Q: What is the starting design, and how does it sit on its target?

A: It is an antibody Fv against an archaeal aromatic ring hydroxylase, possibly just one domain of it, and it has no reliably predicted position there. The structures and binding effects all come from computer models, not measurements.

Q: The target sequence is: MVKEEEVWKVLRGIVDPEIGANLVDLGLIYEVRVDNGKDIYVKMTLTIPGCPLMNVLPAMVEEKLSQLEGVGKITVQLTFDPPWTPDRMSKELRELYGW

The starting Fv, numbered sequentially along each chain, is: VH: EVQLQESGPSLVKPSQTLSLTCSVTGDSVTRAAWSWIRKFPGNKLEYMGYIHPFGTTYYHPSLKSRISITRDTSKNQYYLQLNSVTTEDTATYYCARIVSYYWGQGTSVTVSS VL: DIVLTQSPATLSVTPGDSVSLSCRASQSVSNLLHWYQQKSHESPRLLIKYATTLHSGIPSRFSGSGSGTDFTLSINSVETEDFGMYFCQQLNSLPWTFGGGTKLEIK

Predicted starting complex, target first:
């Protein structure tokens, strides 16, 4: 049975290779939902639409989540509305970059 | 409310450098990505590039050898520098917040001898 | 680069008419397409974001449809303030590109 907290833990282990910080701390994850204890939905964004990572990061998310025991269907939705802003980063990351 | 205002020369001679300033109010130049867009005679729009909140830049490949976008956080401004201009660089230049939800008024630049 | 082709180049209408403006992409841009209006001596104004989402403050007579390569901006009952240029922009791939525009003018 997949729990939402397990999904968040996996997502924190995924690093944006251009920035060097994990997806959760960057504020790139807009929504996580687990249906029927197995089916995972993730809504996520990127800092800039149309960048080379547009197909790479969602694929990495799907790949890592597929390794969870008992997982069913995985849906990763990429959106740019609302657009990402630095305000979505964790407090620690904002302090590191001086925001 | 976010406001953007372009400033700089309206006339530049060929082979010189075009330098424009965008003054931003109502938002911080470090808290969004900020761009330059130009409109040629004949209504053709070209996305020139942007500066990211992390300070990295993107430039249109056709301009990459001549363009620079920088910012000054203390003045809340960002800048366009376009080197070695020709008459083909004659256009109205806009600053804009990415993804172009807010545009400046535009400044007309003529490149002529 | 992704080429956006807008048609028609000019559309002459009487206030009260309903119209559709076309934007076609040379390859799929998913839903990453915006529509702008630009009146004489003004900056572009965002009308529709992500193909179908009406931007805040834009009158509901404007709507967008399509995905992939074929997109339409519709204006139901054109008002005199709507005359001007209309541009589409794709944000699927850098460099981001604009269409050549459609001029909406009074008949």
């Amino acid at each position: 049975m997949v729990k939402e907290e397990e999904v968040w833990k996996v997502l924190r282990g995924i690093v944006d290779p251009e920035i060097g910080a994990n997806l959760v701390d960057l504020g790139l994850i807009y929504e996580v939902r687990v249906d029927n204890g197995k089916d995972i939905y993730v809504k996520m964004t990127l800092t800039i639409p149309g960048c080379p990572l547009m197909n790479v990061l969602p694929a990495m998310v799907e790949e890592k989540l597929s390794q969870l025991e008992g997982v069913g269907k995985i849906t990763v939705q990429l959106t740019f509305d609302p657009p990402w802003t630095p305000d979505r980063m964790s407090k620690e990351l904002r302090e590191l970059y001086g925001w | 409310e976010v406001q953007l205002q372009e400033s700089g020369p309206s006339l530049v001679k060929p082979s010189q450098t075009l330098s424009l300033t965008c003054s931003v109010t109502g938002d911080s130049v470090t808290r969004a990505a900020w761009s330059w867009i130009r409109k040629f005679p004949g209504n053709k729009l070209e996305y020139m590039g942007y500066i990211h909140p992390f300070g990295t830049t993107y430039y249109h490949p056709s301009l990459k050898s001549r363009i620079s976008i920088t910012r000054d956080t203390s003045k809340n401004q960002y800048y366009l520098q376009l080197n070695s201009v020709t008459t083909e660089d004659t256009a109205t230049y806009y600053c804009a917040r990415i993804v172009s939800y807010y545009w400046g008024q535009g400044t007309s630049v003529t490149v002529s001898s | 680069d992704i080429v956006l082709t807008q048609s028609p180049a000019t559309l002459s209408v009487t206030p009260g008419d309903s119209v559709s403006l076309s934007c076609r992409a040379s390859q799929s841009v998913s839903n990453l397409l915006h529509w702008y209006q630009q009146k004489s001596h003004e900056s572009p104004r965002l009308l529709i974001k992500y193909a179908t989402t009406l931007h805040s403050g834009i009158p509901s007579r404007f709507s967008g449809s399509g995905s992939g390569t074929d997109f339409t901006l519709s204006i139901n009952s054109v008002e005199t303030e709507d005359f001007g240029m209309y541009f589409c922009q794709q944000l699927n791939s850098l460099p981001w590109t604009f269409g050549g525009g459609t001029k909406l003018e009074i008949k």

Each round alters the running best, initially this design. The first pairs light-chain L32V and W96D, in CDR-L1 and CDR-L3, where neither old residue has a known partner. Is the variant a stronger binder?

A: No, it is predicted to be weaker, and it is dropped. Both side chains shrink and one gains a charge, but without a settled pose neither can be blamed.

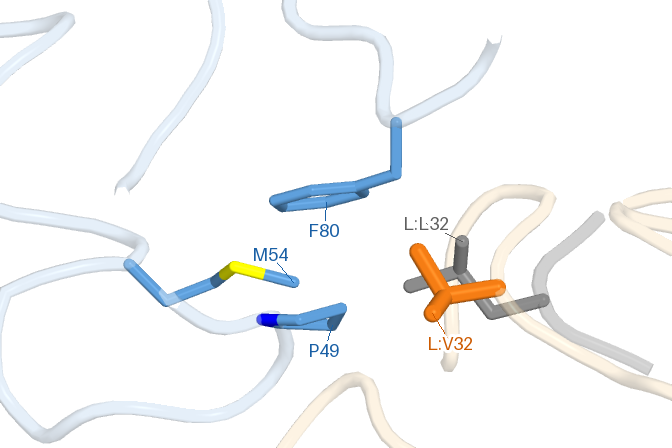
Light-chain L32V near target Pro49, Met54 and Phe80, with the old side chain gray, the new one orange and the target's residues blue. These views use one predicted model apiece and draw its polar contacts as dashes; the description keeps to bonds found in a majority of the models.

Q: Could heavy-chain T30A and Y50R, at CDR-H1 and CDR-H2 positions with no established contacts, cost the binder some grip?

A: Yes, the predicted grip loosens. Both mutations remove a hydroxyl and Y50R adds a positive charge, but the placement stays too uncertain to say which matters.

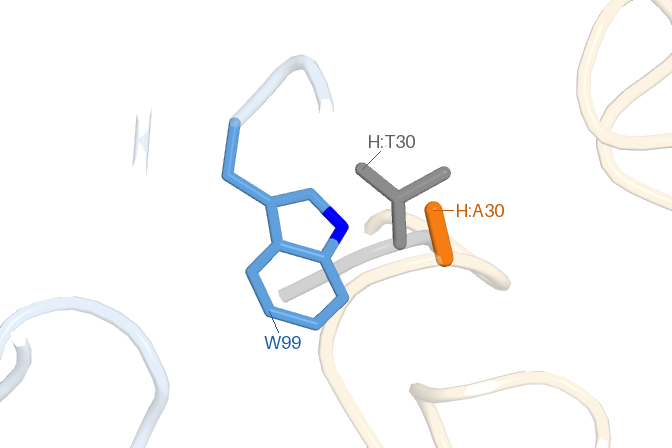
Heavy-chain T30A near target Trp99.

Q: Heavy-chain Phe54, in CDR-H2, has no defined partner either. Is F54I enhancing, neutral or detrimental for affinity?

A: Detrimental, in the prediction. Isoleucine keeps the hydrophobic character but gives up the flat ring, and no dependable pose emerges.

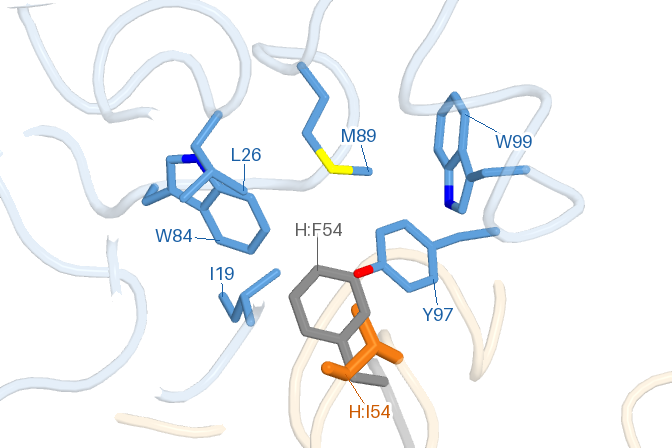
Heavy-chain F54I near target Ile19, Trp84, Met89 and Trp99.

Q: Is heavy-chain F54Y, at the same position, a stronger binder?

A: No, it is computed to be weaker and remains unplaced. Tyrosine keeps the ring and adds a hydroxyl, so being aromatic seems insufficient here.

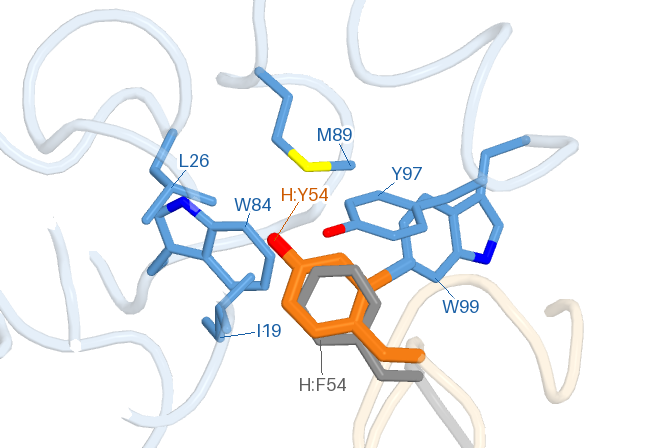
Heavy-chain F54Y near target Ile19, Trp84, Tyr97 and Trp99.

Q: Could light-chain N92D, at a CDR-L3 position with no known contact, loosen the grip?

A: Yes, it is expected to. The shape hardly changes while a negative charge appears, but there is no trustworthy interface to explain the loss.

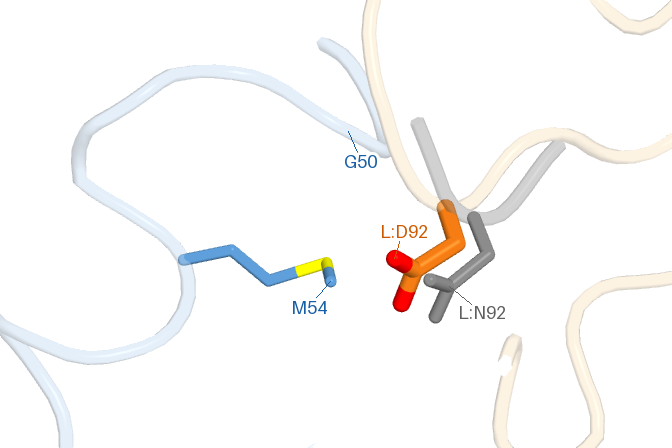
Light-chain N92D near target Gly50 and Met54.

Q: How would you classify light-chain W96V, given that Trp96 has no assigned partner?

A: As detrimental to predicted affinity. Trading the large indole for a small branched side chain leaves the pose unresolved.

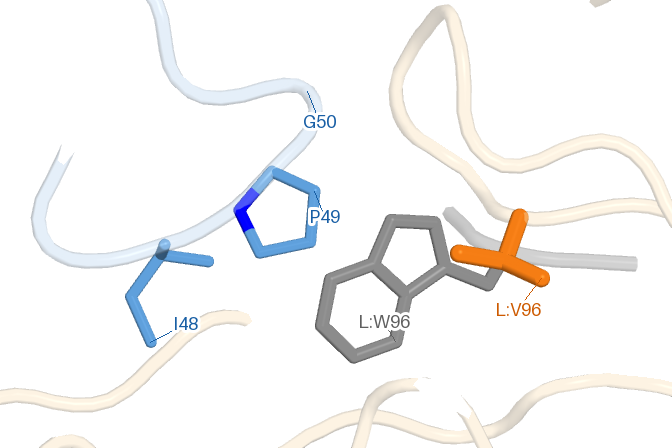
Light-chain W96V near target Ile48, Pro49 and Gly50.

Q: Heavy-chain H52Q in CDR-H2 comes with light-chain K49L in the framework, both at sites without clear contacts. Is this a stronger binder?

A: No, the model makes it weaker. An imidazole and a positive charge go together, and with no firm placement the cause is unknown.

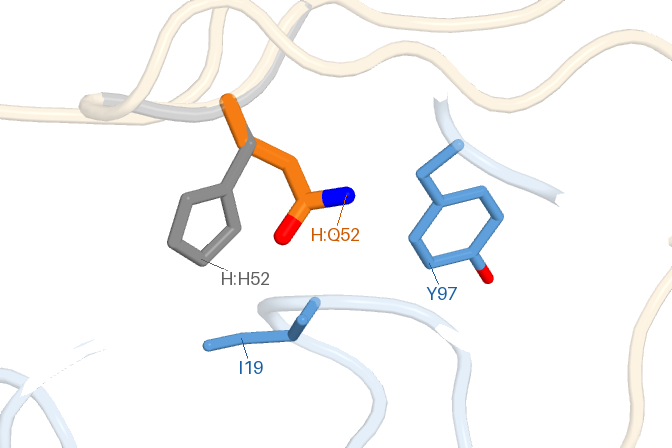
Heavy-chain H52Q near target Ile19 and Tyr97, with the old binder laid onto the new pose.

Q: Could heavy-chain F54V, again replacing the unplaced Phe54, cost some grip?

A: Yes, the modelled grip loosens, with no convincing pose. Isoleucine, tyrosine and valine all trail phenylalanine, hinting that a large, wholly nonpolar ring suits the position. The starting design remains the running best.

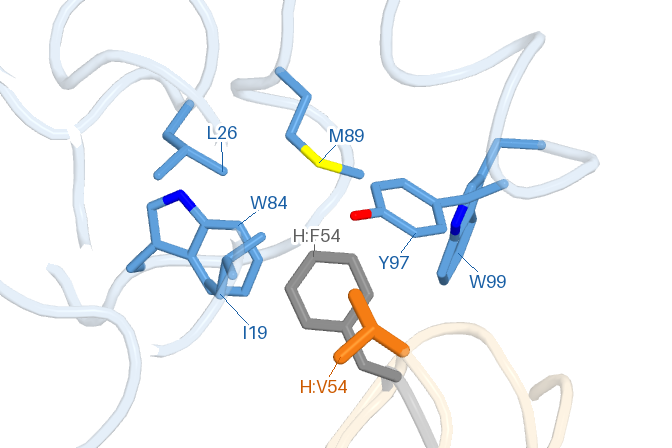
Heavy-chain F54V near target Ile19, Trp84, Met89 and Trp99.

Q: Light-chain Trp96 still has no defined contact. Is W96Y enhancing, neutral or detrimental?

A: Enhancing, by a large predicted margin, and it becomes the running best. The Fv now takes a definite pose, with light-chain Tyr96 lying against target Pro49, in a loop, and hydrogen bonding to its backbone. Aromatic rings pack well on proline, and tyrosine probably adds a hydroxyl at the right reach, which tryptophan and valine cannot supply.

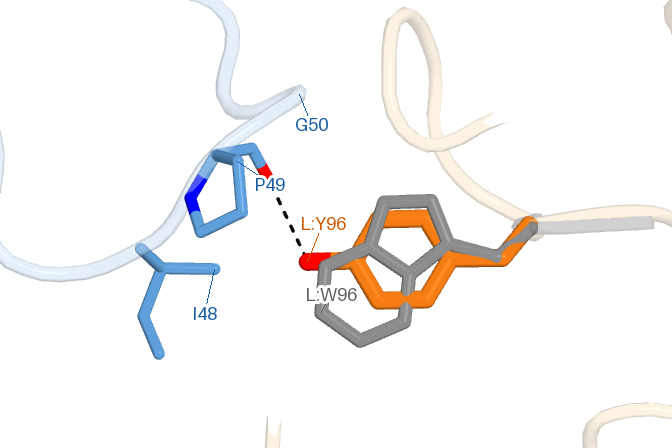
Light-chain W96Y beside target Ile48, Pro49 and Gly50.

Q: Next come heavy-chain F54W and light-chain Y96R. Phe54 nestles among target Ile19, Trp84, Met89, Tyr97 and Trp99, while Tyr96 holds target Pro49. Is the variant a stronger binder?

A: No, it is predicted to be far weaker, and the pose becomes uncertain again. Tryptophan may crowd that hydrophobic cluster, or arginine may fail to replace the ring on Pro49. The pair cannot separate these explanations.

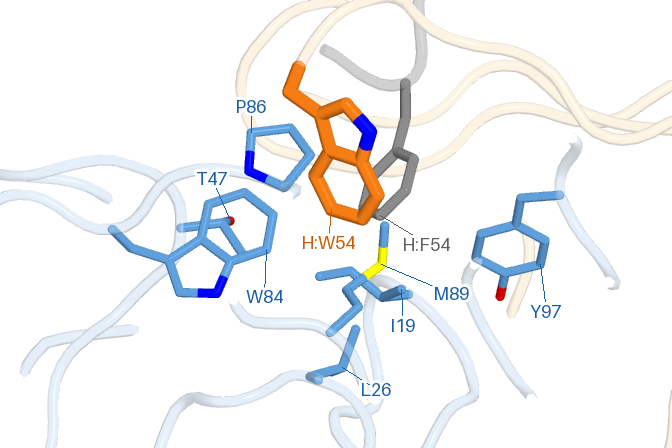
Heavy-chain F54W near target Ile19, Trp84, Met89 and Tyr97.

Q: Heavy-chain Arg97, in CDR-H3, makes no lasting contact with the target. Could R97Q loosen the grip?

A: No, the predicted grip stays about as before, and the running best keeps arginine. Gln97 finds no partner either, which suggests the charge matters little. Heavy-chain Val99 loses its packing on target Pro49 at no evident cost.

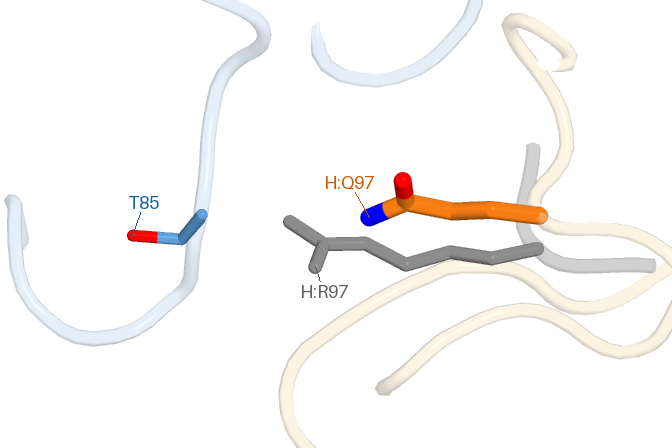
Heavy-chain R97Q near target Thr85.

Q: Light-chain Y96I replaces the tyrosine that packs and hydrogen bonds at target Pro49. How does it classify?

A: Strongly detrimental in the model, with no reliable pose left. This mutation stands alone, so it shows how much rests on Tyr96. Isoleucine is hydrophobic but lacks both ring and hydroxyl, which likely explains the loss.

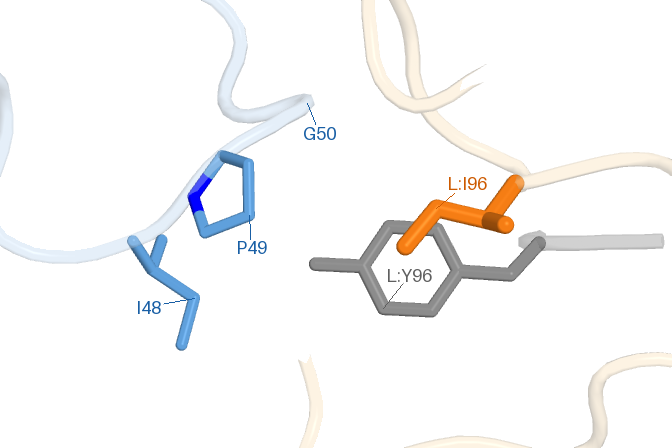
Light-chain Y96I near target Ile48, Pro49 and Gly50.

Q: Heavy-chain Ala33, in CDR-H1, only grazes target Ile48. Is A33P a stronger binder?

A: Yes, it is predicted to be stronger and becomes the running best. Pro33 packs properly against Ile48, while heavy-chain His52 stops doing so. The proline ring probably offers that hydrophobic side chain more surface, and may also stiffen the binder's loop.

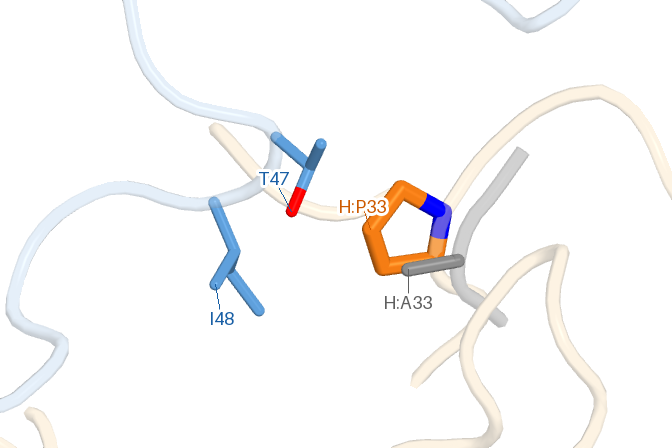
Heavy-chain A33P beside target Thr47 and Ile48.

Q: Heavy-chain Arg31 forms a salt bridge with Asp87 in a target helix, and heavy-chain Val99 rests on target Pro49. Could R31T with V99R cost some grip?

A: Yes, the computed grip loosens sharply, the pose is no longer dependable, and both are discarded. Threonine cannot form the salt bridge, and arginine brings bulk and charge to a nonpolar contact. Either or both could be responsible.

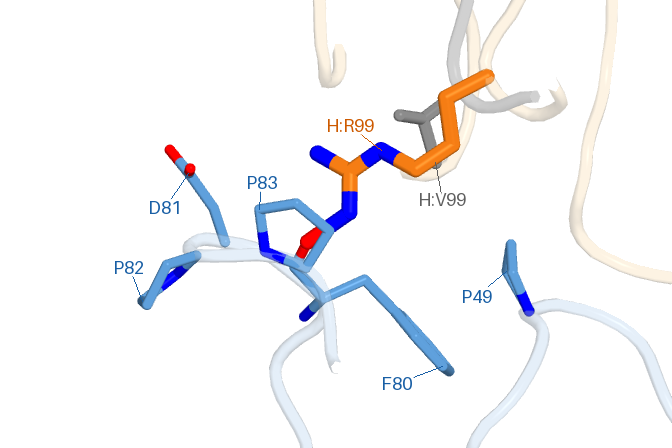
Heavy-chain V99R near target Pro49, Phe80, Asp81 and Pro83.

Q: Heavy-chain Tyr101, in CDR-H3, hydrogen bonds to target Asp81, while light-chain His55, in CDR-L2, has no steady partner. How do Y101E and H55N classify together?

A: Enhancing, as predicted, and both join the running best. Neither new residue keeps a consistent contact with the target, and the hydrogen bond is gone. The contacts do not explain this gain, and neither mutation can take the credit alone.

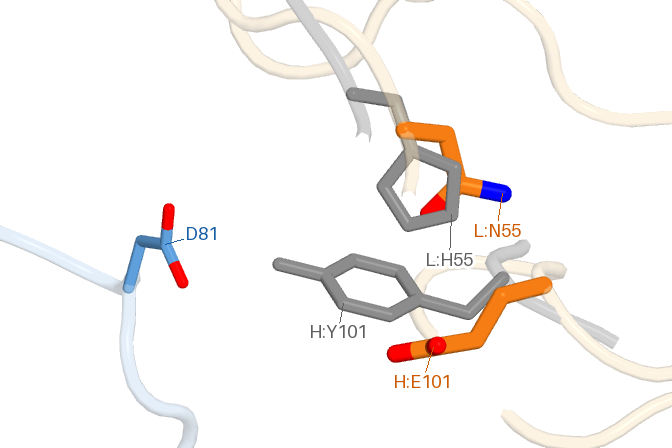
Heavy-chain Y101E and light-chain H55N, shown with target Asp81.

Q: Light-chain Ser30, in CDR-L1, has no persistent contact with the target. Is S30Q a stronger binder?

A: No, it is predicted to be far weaker and is set aside. Gln30 hydrogen bonds to target Lys64 and the backbone of target Gly13, but the Fv sits in a different pose. Those new bonds apparently do not make up for leaving the earlier arrangement.

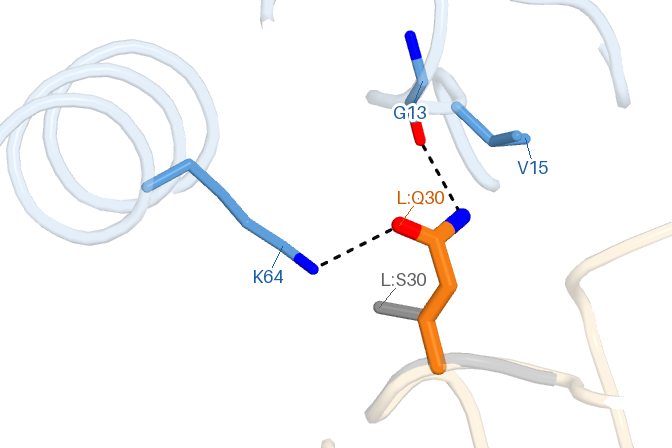
Light-chain S30Q near target Gly13, Val15 and Lys64, with the old binder laid onto the new pose.

Q: Heavy-chain Ile98, in CDR-H3, packs against target Ile48. Could I98D cost some grip?

A: No, the predicted grip tightens, making this the running best. Asp98 merely brushes target Pro83, but heavy-chain Val99 now packs on Ile48. The gain may come from a rearrangement that lets the neighbor take over the hydrophobic contact, since aspartate itself contributes little directly.

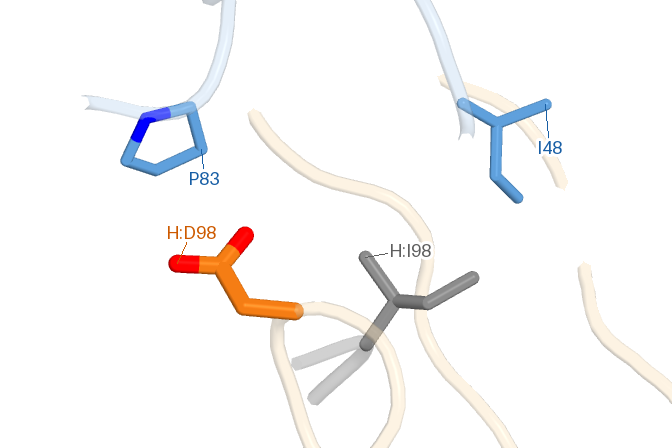
Heavy-chain I98D near target Ile48 and Pro83.

Q: Which design is best overall?

A: That one, carrying heavy-chain A33P, I98D and Y101E with light-chain H55N and W96Y. It is predicted to bind far better than the start, through a confidently modelled interface.

Its sequence is: VH: EVQLQESGPSLVKPSQTLSLTCSVTGDSVTRAPWSWIRKFPGNKLEYMGYIHPFGTTYYHPSLKSRISITRDTSKNQYYLQLNSVTTEDTATYYCARDVSEYWGQGTSVTVSS VL: DIVLTQSPATLSVTPGDSVSLSCRASQSVSNLLHWYQQKSHESPRLLIKYATTLNSGIPSRFSGSGSGTDFTLSINSVETEDFGMYFCQQLNSLPYTFGGGTKLEIK

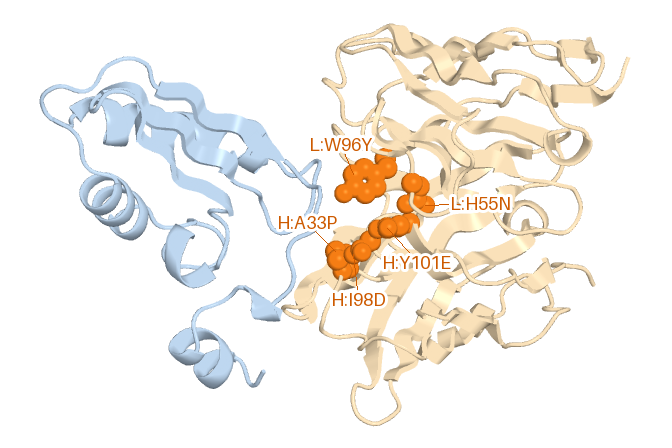
The final complex, with the target pale blue, the binder pale orange and the side chains that differ from the start as orange spheres.

Q: What does this target want from a binder?

A: The predictions favor close packing and backbone hydrogen bonds around the target loop from Thr47 to Gly50. The best-supported choice is tyrosine at light-chain 96, meeting Pro49 with both ring and hydroxyl. Ile48 takes nonpolar surface from heavy-chain Pro33, Tyr50 and Val99, and heavy-chain His52 hydrogen bonds to Thr47. Light-chain Leu91 and Leu94 pack on this loop and bond backbone to backbone with Gly50.

A hydrophobic patch of target Ile19, Trp84, Met89, Tyr97 and Trp99 appears to suit heavy-chain Phe54, with heavy-chain Thr30 and Pro53 also against Trp99. Target Phe80 is covered by light-chain Leu32 and Tyr50. Positive side chains meet the target's acids, heavy-chain Arg31 at Asp87 and light-chain Lys49 at Asp81, though neither bridge is tested alone.

The predictions disfavor aliphatic residues or tryptophan at light-chain 96, glutamine at light-chain 30 and, less certainly, replacing heavy-chain Phe54. They also caution against judging by added hydrogen bonds alone, since a variant can gain them and fare much worse when its pose shifts.